# Fitting a two-helix minibinder to a DUF4412 protein

The surface covered by the binder was a broad stretch of β-strands, rich in nonpolar side chains and bordered by polar loops and a helix. It belonged to a DUF4412 domain-containing protein from an unclassified Candidatus Omnitrophota bacterium, and the sequence used may represent just one domain.

Target: MAVMLAGCCLVMGEAQAFSVSYDQKITKGRQVIDGKMAVKDDLFRMEAIIEGQRTVTIRNREGTYTVMPDQGIAMKIGVLPPSQEPVQGGNEYLGDLRQRGATLVGSETVNGYACDMYRYTDPQTGETTVWVWKEKQFPVKIVMNGLDGQSTVELSNIRLNASIPDADFQLPPGVQVMDMGSMMQMQ

Starting binder, 69 residues: MKKKKKSFFGWLRFFVKFLEKVSEALKEVKEERKELKKQGDTDGESHIDLIYVKEVLKRLLPYYEEYIS

Predicted structure:
Amino acid sequence: MAVMLAGCCLVMGEAQAFSVSYDQKITKGRQVIDGKMAVKDDLFRMEAIIEGQRTVTIRNREGTYTVMPDQGIAMKIGVLPPSQEPVQGGNEYLGDLRQRGATLVGSETVNGYACDMYRYTDPQTGETTVWVWKEKQFPVKIVMNGLDGQSTVELSNIRLNASIPDADFQLPPGVQVMDMGSMMQMQ
Amino acid sequence: MKKKKKSFFGWLRFFVKFLEKVSEALKEVKEERKELKKQGDTDGESHIDLIYVKEVLKRLLPYYEEYIS
Repeated sequence: MAVMLAGCCLVMGEAQAFSVSYDQKITKGRQVIDGKMAVKDDLFRMEAIIEGQRTVTIRNREGTYTVMPDQGIAMKIGVLPPSQEPVQGGNEYLGDLRQRGATLVGSETVNGYACDMYRYTDPQTGETTVWVWKEKQFPVKIVMNGLDGQSTVELSNIRLNASIPDADFQLPPGVQVMDMGSMMQMQ
Repeated sequence: MKKKKKSFFGWLRFFVKFLEKVSEALKEVKEERKELKKQGDTDGESHIDLIYVKEVLKRLLPYYEEYIS
């Protein structure tokens, strides 16, 4: 009796791998893009208003889409990187920085988060600095110096292990979905 | 060929570049539509939003093709 019930309890003890939501601000030159990010395991939603156009990128079980909801149109895209990896916890971010040869170069508070600053050089992002929230080991700010100039990403309102409904990763109802084949035929 | 695994920082770089490309496409299409209206070209007025968005998405195709390969 107890052994069989313990086996059933183990099956019912399913653990959620990872979830997070946050606000982000991307700055390059005079351009500023504010967005909202949600990640739940391999599901992903990013929403931003870009040049006055609401744009939503969604990864769900059916695929990855760039959606313009106000016009009821989506383009199905075949690949985005997060689909193969859960968003990592703190140890994985520091491990990633270590593999890149990052060194500790300072400390400061960013958006109320006490951070350590790490710096490395990357062929594609140049001199790159990452502010890692000391308590949670989660990145809060990144400055990249790519060939096209400097880009800054700042995170705020970070909610680790957030409860995010699966419905948030579904396409809006009535959206017309086009894929790369259909888009090429319009030429 | 084996699909290359992306780290969080590789993902972040892609995402920043993607949003920049969306912004560029929106600006270009908006300017083209303004110029056409000034010249009196109003064909497809009932489909302006749809045409506008399709043109933006088409300009993203080369970026997706580069990333996928």

All structures and binding outcomes here were computed by a prediction model, not measured. Each variant was built from, and compared with, the best design so far, called the working design. Substitutions always refer to the binder.

## The first helix and the strands beneath it

When F to Y at position 15, K to R at 30 and D to I at 49 went into the binder, predicted affinity fell. Originally, binder F15 lay against target F44 and M46, and binder K30 hydrogen-bonded to the backbone of target E51. The variant could not be placed reliably, so contacts could not explain the loss, and it was dropped.

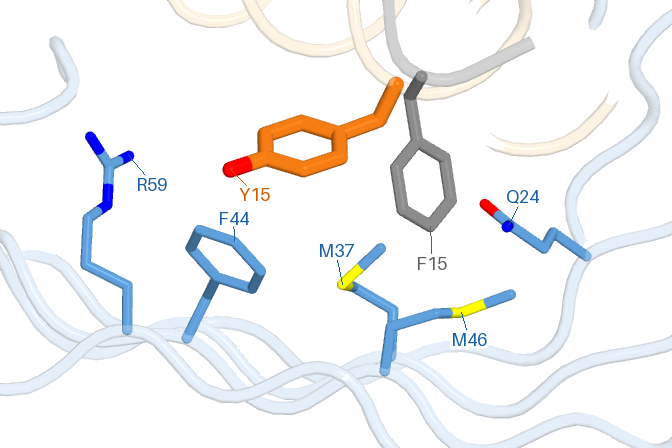
F to Y at position 15 near target M37, F44 and M46, with the old side chain gray, the new one orange and target residues blue. Only one of the repeated predictions is pictured each time, with dashes for its possible hydrogen bonds; a bond that most other predictions lack is treated as absent in the text.

Provided V to A at position 16, L to W at 26 and Y to M at 64 were present, the modelled grip stayed about the same. The alanine still reached target I26, the tryptophan gave up target I50, and the methionine lost the hydrogen bond to target T66. The working design stood.

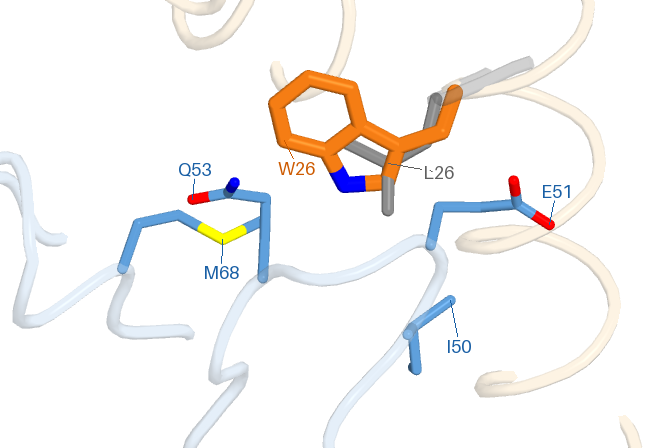
L to W at position 26, with target I50, E51 and Q53.

Judged against the working design, E to L at position 20 improved predicted binding. The glutamate had formed a salt bridge with target K28 and a hydrogen bond with S151, but sat near the like-charged D148. Leucine instead nestled against target I26 and K28. Nonpolar contact and relief from repulsion apparently outweighed the lost polar bonds, and this became the working design.

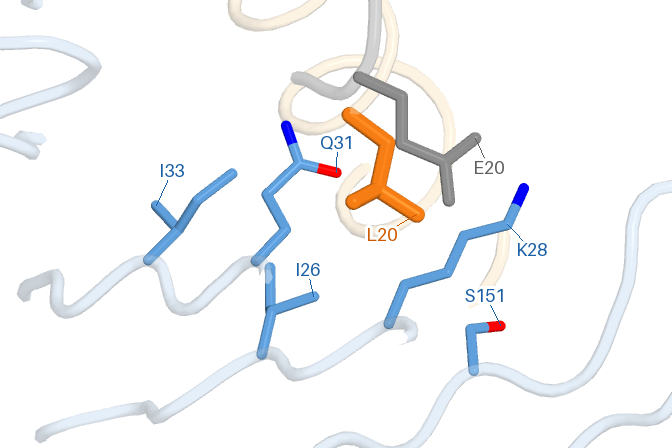
E to L at position 20, with target I26, K28 and S151.

## Along the binder's flanks and tails

By the model's reckoning, the variant with F to Y at position 9, I to K at 48 and L to M at 61 bound about as well as the working design. The tyrosine added a hydrogen bond to target Y120, position 48 stayed clear of the target, and position 61 traded target M184 for I77. None was kept.

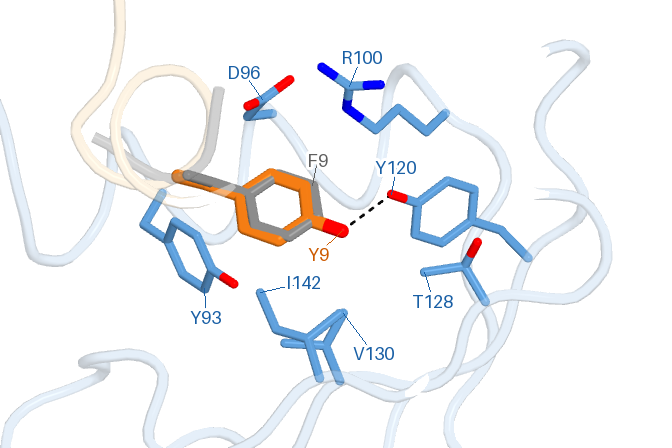
F to Y at position 9, with target Y93, R100 and Y120.

With S to N at position 69, binding held steady, per the model. Neither side chain made lasting contact from the binder's tip, and serine stayed.

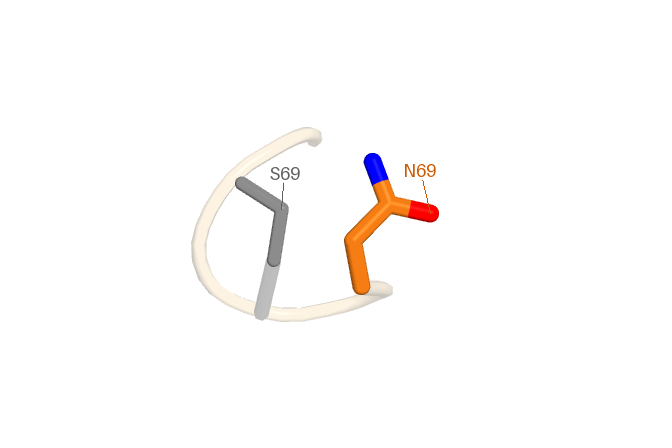
S to N at position 69, with the old binder overlaid on the new pose and no target residue close enough to draw.

As for K to R at position 6, F to H at 15 and L to M at 61, predicted binding stayed put. The arginine left target Q84, the histidine kept target M37 and M46 but lost F44, and the methionine lost target M75. These were not carried forward.

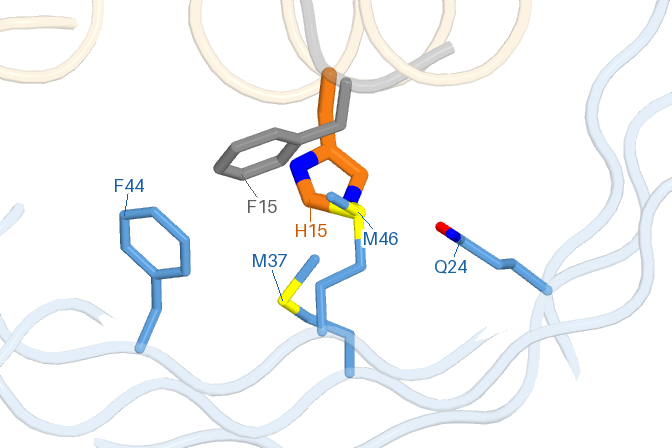
F to H at position 15, with target M37, F44 and M46.

## Between target I26, I50 and the bordering helix

Putting V to P at position 16, L to Q at 19 and S to L at 23 into the binder raised predicted affinity. The serine had hydrogen-bonded to target Q31, whereas leucine lay across Q31, I33 and I50. The proline retained target I26 and V153, and the glutamine only I26. Covering the isoleucines from position 23 plausibly helped, though no substitution was tested alone. All three entered the working design.

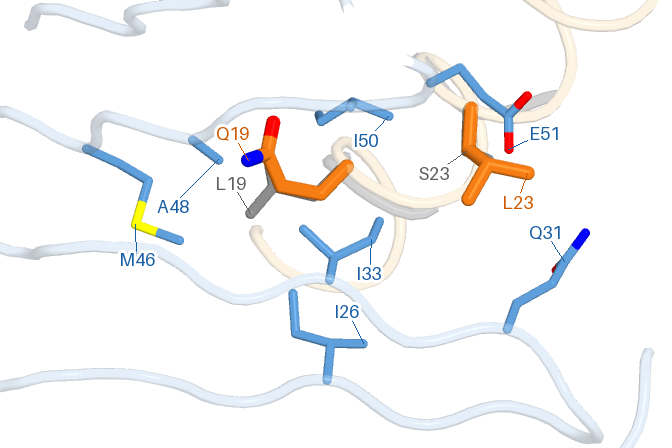
L to Q at position 19 and S to L at 23, with target I26, Q31, I33 and I50.

With F to L at position 9, F to Y at 18 and L to M at 26 present, the expected hold changed little. Position 9 moved from target Y93, D96 and R100 to L97 and V130, and the methionine additionally reached target M68. The new tyrosine hydrogen-bonded to target T66 while binder Y64 lost that bond, perhaps an even trade. The working design remained.

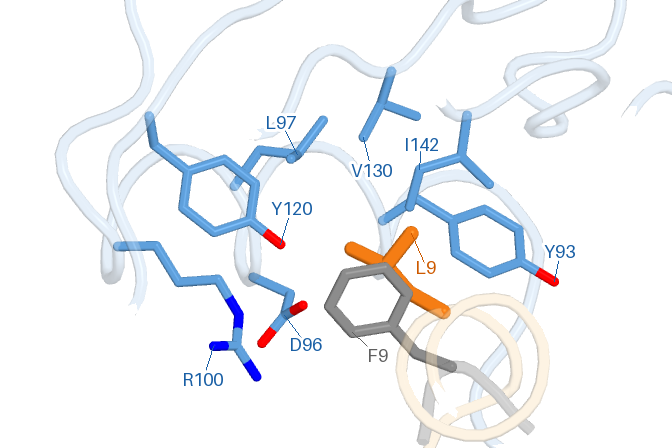
F to L at position 9, with target Y93, L97 and V130.

Against the working design, R to Y at position 13, P to V at 16 and L to K at 50 diminished predicted binding. The tyrosine removed a positive charge near target R100, and the other two positions kept their partners. However, the binder shifted, pulling its F8 away from target F18, V39 and F138. That may have been the cost, and the variant was discarded.

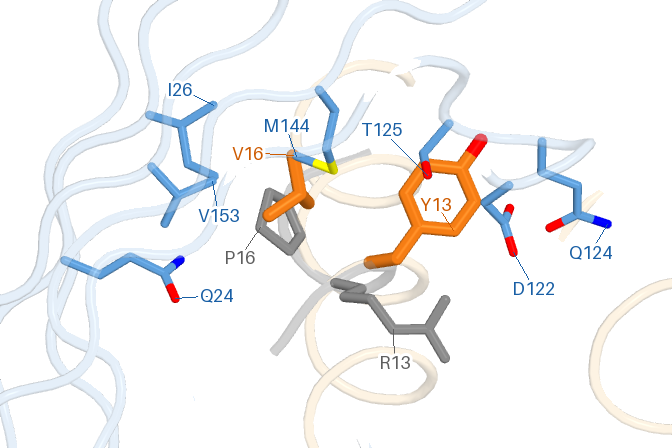
R to Y at position 13 and P to V at 16, with target I26, Q124, T125 and V153.

## Around the aromatic pocket at target F138

The model reckoned the variant with F to W at position 8, P to I at 16 and Y to M at 64 a far weaker binder. The tryptophan lost target F18 and reached M37 and V87, the isoleucine kept proline's partners, and the methionine again lost target T66. Since that methionine had been tolerated earlier, poor fit of the larger ring was one plausible cause. Nothing was retained.

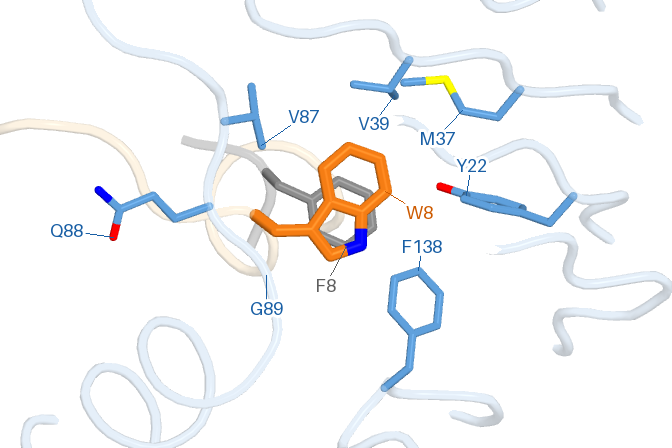
F to W at position 8, with target Y22, V39, V87 and F138.

With K to D at position 5, F to L at 15 and S to V at 69, binding dropped sharply, per the model. Position 5 switched its salt bridge from target D42 to R100, the leucine kept target M46 and T57, and the valine made no lasting contact. The binder moved, again drawing its F8 from target F18, V39 and F138. The charge reversal may have driven this, and the variant was set aside.

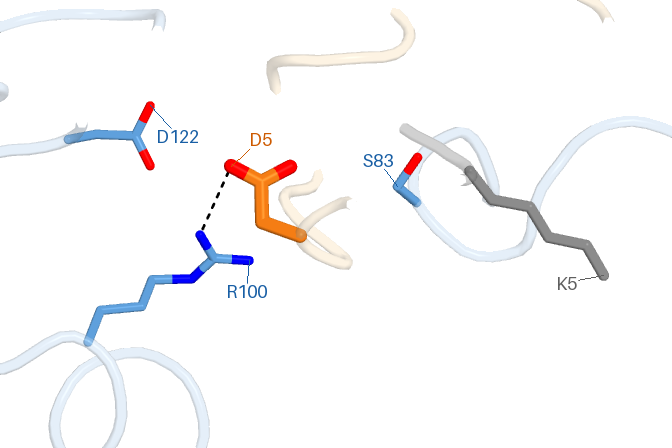
K to D at position 5, with the old binder overlaid on the new pose, near target S83, R100 and D122.

For F to Y at position 9, L to I at 23 and K to Y at 54, predicted binding went far down. The tyrosine at 9 kept target Y93 but left D96 and R100, and the isoleucine retained leucine's partners. Position 54 left target I73 and M178 for M183 and Q187, and binder K17 lost its salt bridge to target D148. Tyrosine at 9 had been tolerated before, casting more suspicion on the other two. The working design stood.

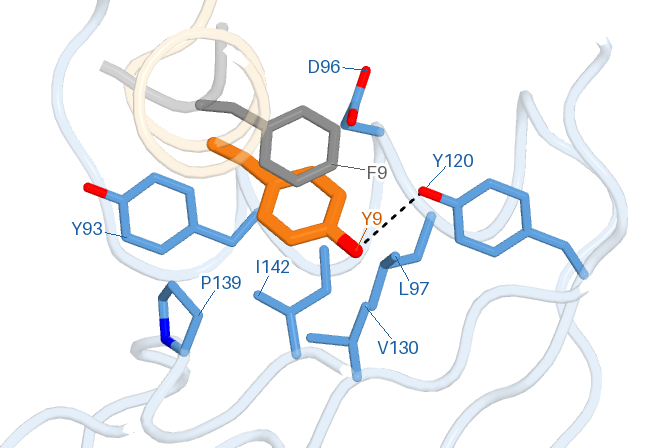
F to Y at position 9, with target Y93, D96 and P139.

## Target F44 and the charged rim

When G to E at position 10, F to L at 15 and A to V at 25 went in, predicted affinity rose. Position 15 moved from target M46 and T57 to M37, F44 and M46, and binder R13 gained a hydrogen bond to target Y120. The glutamate only grazed target R100 and the valine made no steady contact, though replacing glycine may have steadied the helix. Leucine at 15 had also appeared in a much weaker prediction, so context seemed to matter. This became the working design.

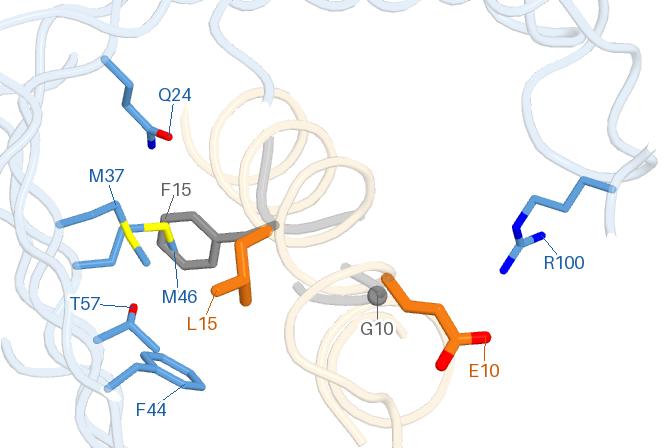
F to L at position 15 and G to E at 10, with target M37, F44, M46 and R100.

Once W to E at position 11, F to S at 14 and K to H at 30 were present, the modelled hold loosened greatly. The tryptophan had covered target D42, F44 and R59, while glutamate offered only a salt bridge to R59. The serine lost target Q124 and T125, and the histidine lost the salt bridge to target E51. Small polar groups probably could not replace the rings' broad surfaces, and the variant was dropped.

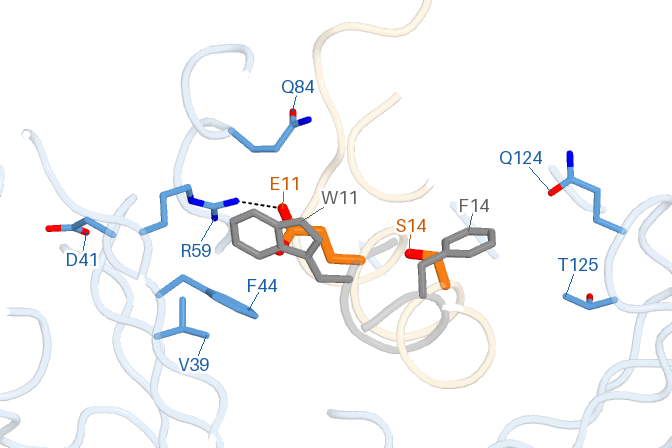
W to E at position 11 and F to S at 14, with target F44, R59, Q124 and T125.

Judged against the working design, K to F at position 27, K to E at 30 and E to Q at 66 greatly diminished predicted binding. Both lysines had engaged target E51, which the phenylalanine only brushed and the glutamate did not reach. Position 66 lost a faint contact with target Q124. Removing positive charge beside E51 likely hurt, and none was kept.

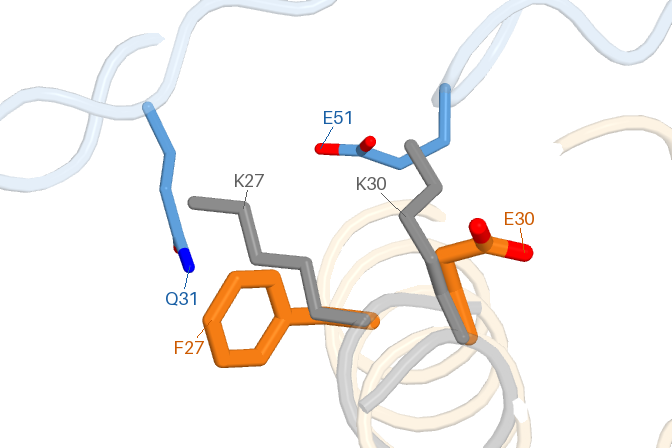
K to F at position 27 and K to E at 30, with target Q31 and E51.

By the model's reckoning, I to A at position 68 made a weaker binder. The isoleucine had rested on target F44, its backbone hydrogen-bonding to R59. Alanine merely grazed F44 and T64, and the backbone bond passed to binder S69. This lone substitution suggested that nonpolar bulk mattered here, and isoleucine stayed.

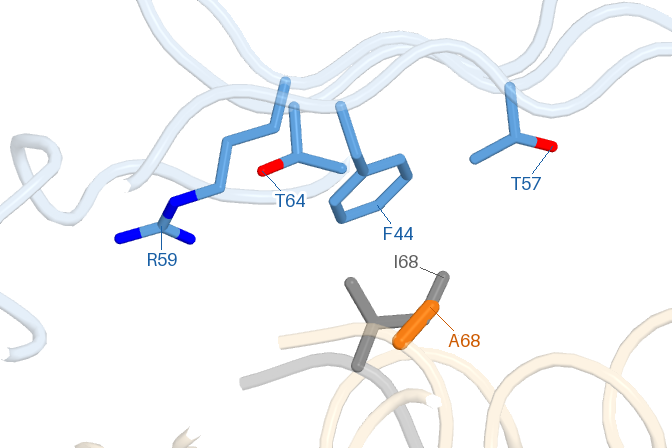
I to A at position 68, with target F44, R59 and T64.

## The interface as a whole

The best design carried E10, L15, P16, Q19, L20, L23 and V25. It was predicted to bind far better than the start, with a confidently modelled interface.

Final binder: MKKKKKSFFEWLRFLPKFQLKVLEVLKEVKEERKELKKQGDTDGESHIDLIYVKEVLKRLLPYYEEYIS

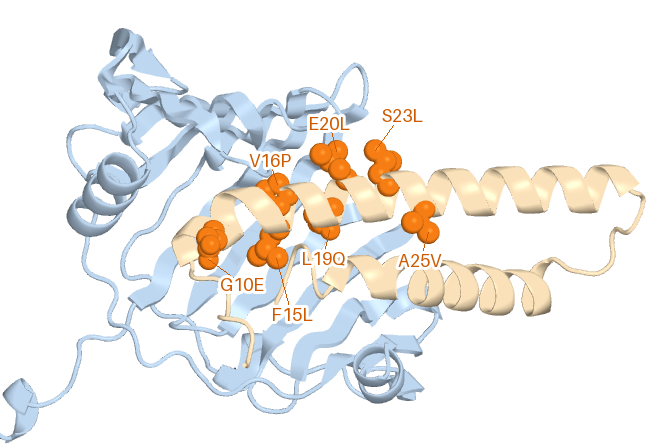
The final complex, with the target pale blue, the binder pale orange and side chains that differ from the start as orange spheres.

The predictions favored nonpolar coverage of the target's strands. The clearest evidence, from single substitutions, supported leucine over glutamate at binder position 20, beside target I26, and isoleucine over alanine at 68, against target F44.

Grouped substitutions gave less certain guidance. They favored phenylalanine at binder position 8 in the pocket around target F138, large rings at 11 and 14, leucine at 23 over target I33 and I50, and lysines at 27 and 30 beside target E51. Proline at 16 and leucine at 15 worked in the combinations retained. The second helix covered target M68, I73 and M75 through binder L50, V53, K54, L57 and L61, while positions 9 and 26 tolerated some variety.

The predictions argued against acidic side chains at binder positions 5, 20 and 30, against shrinking those at 11, 14 and 68, and against changes that drew binder F8 from its pocket.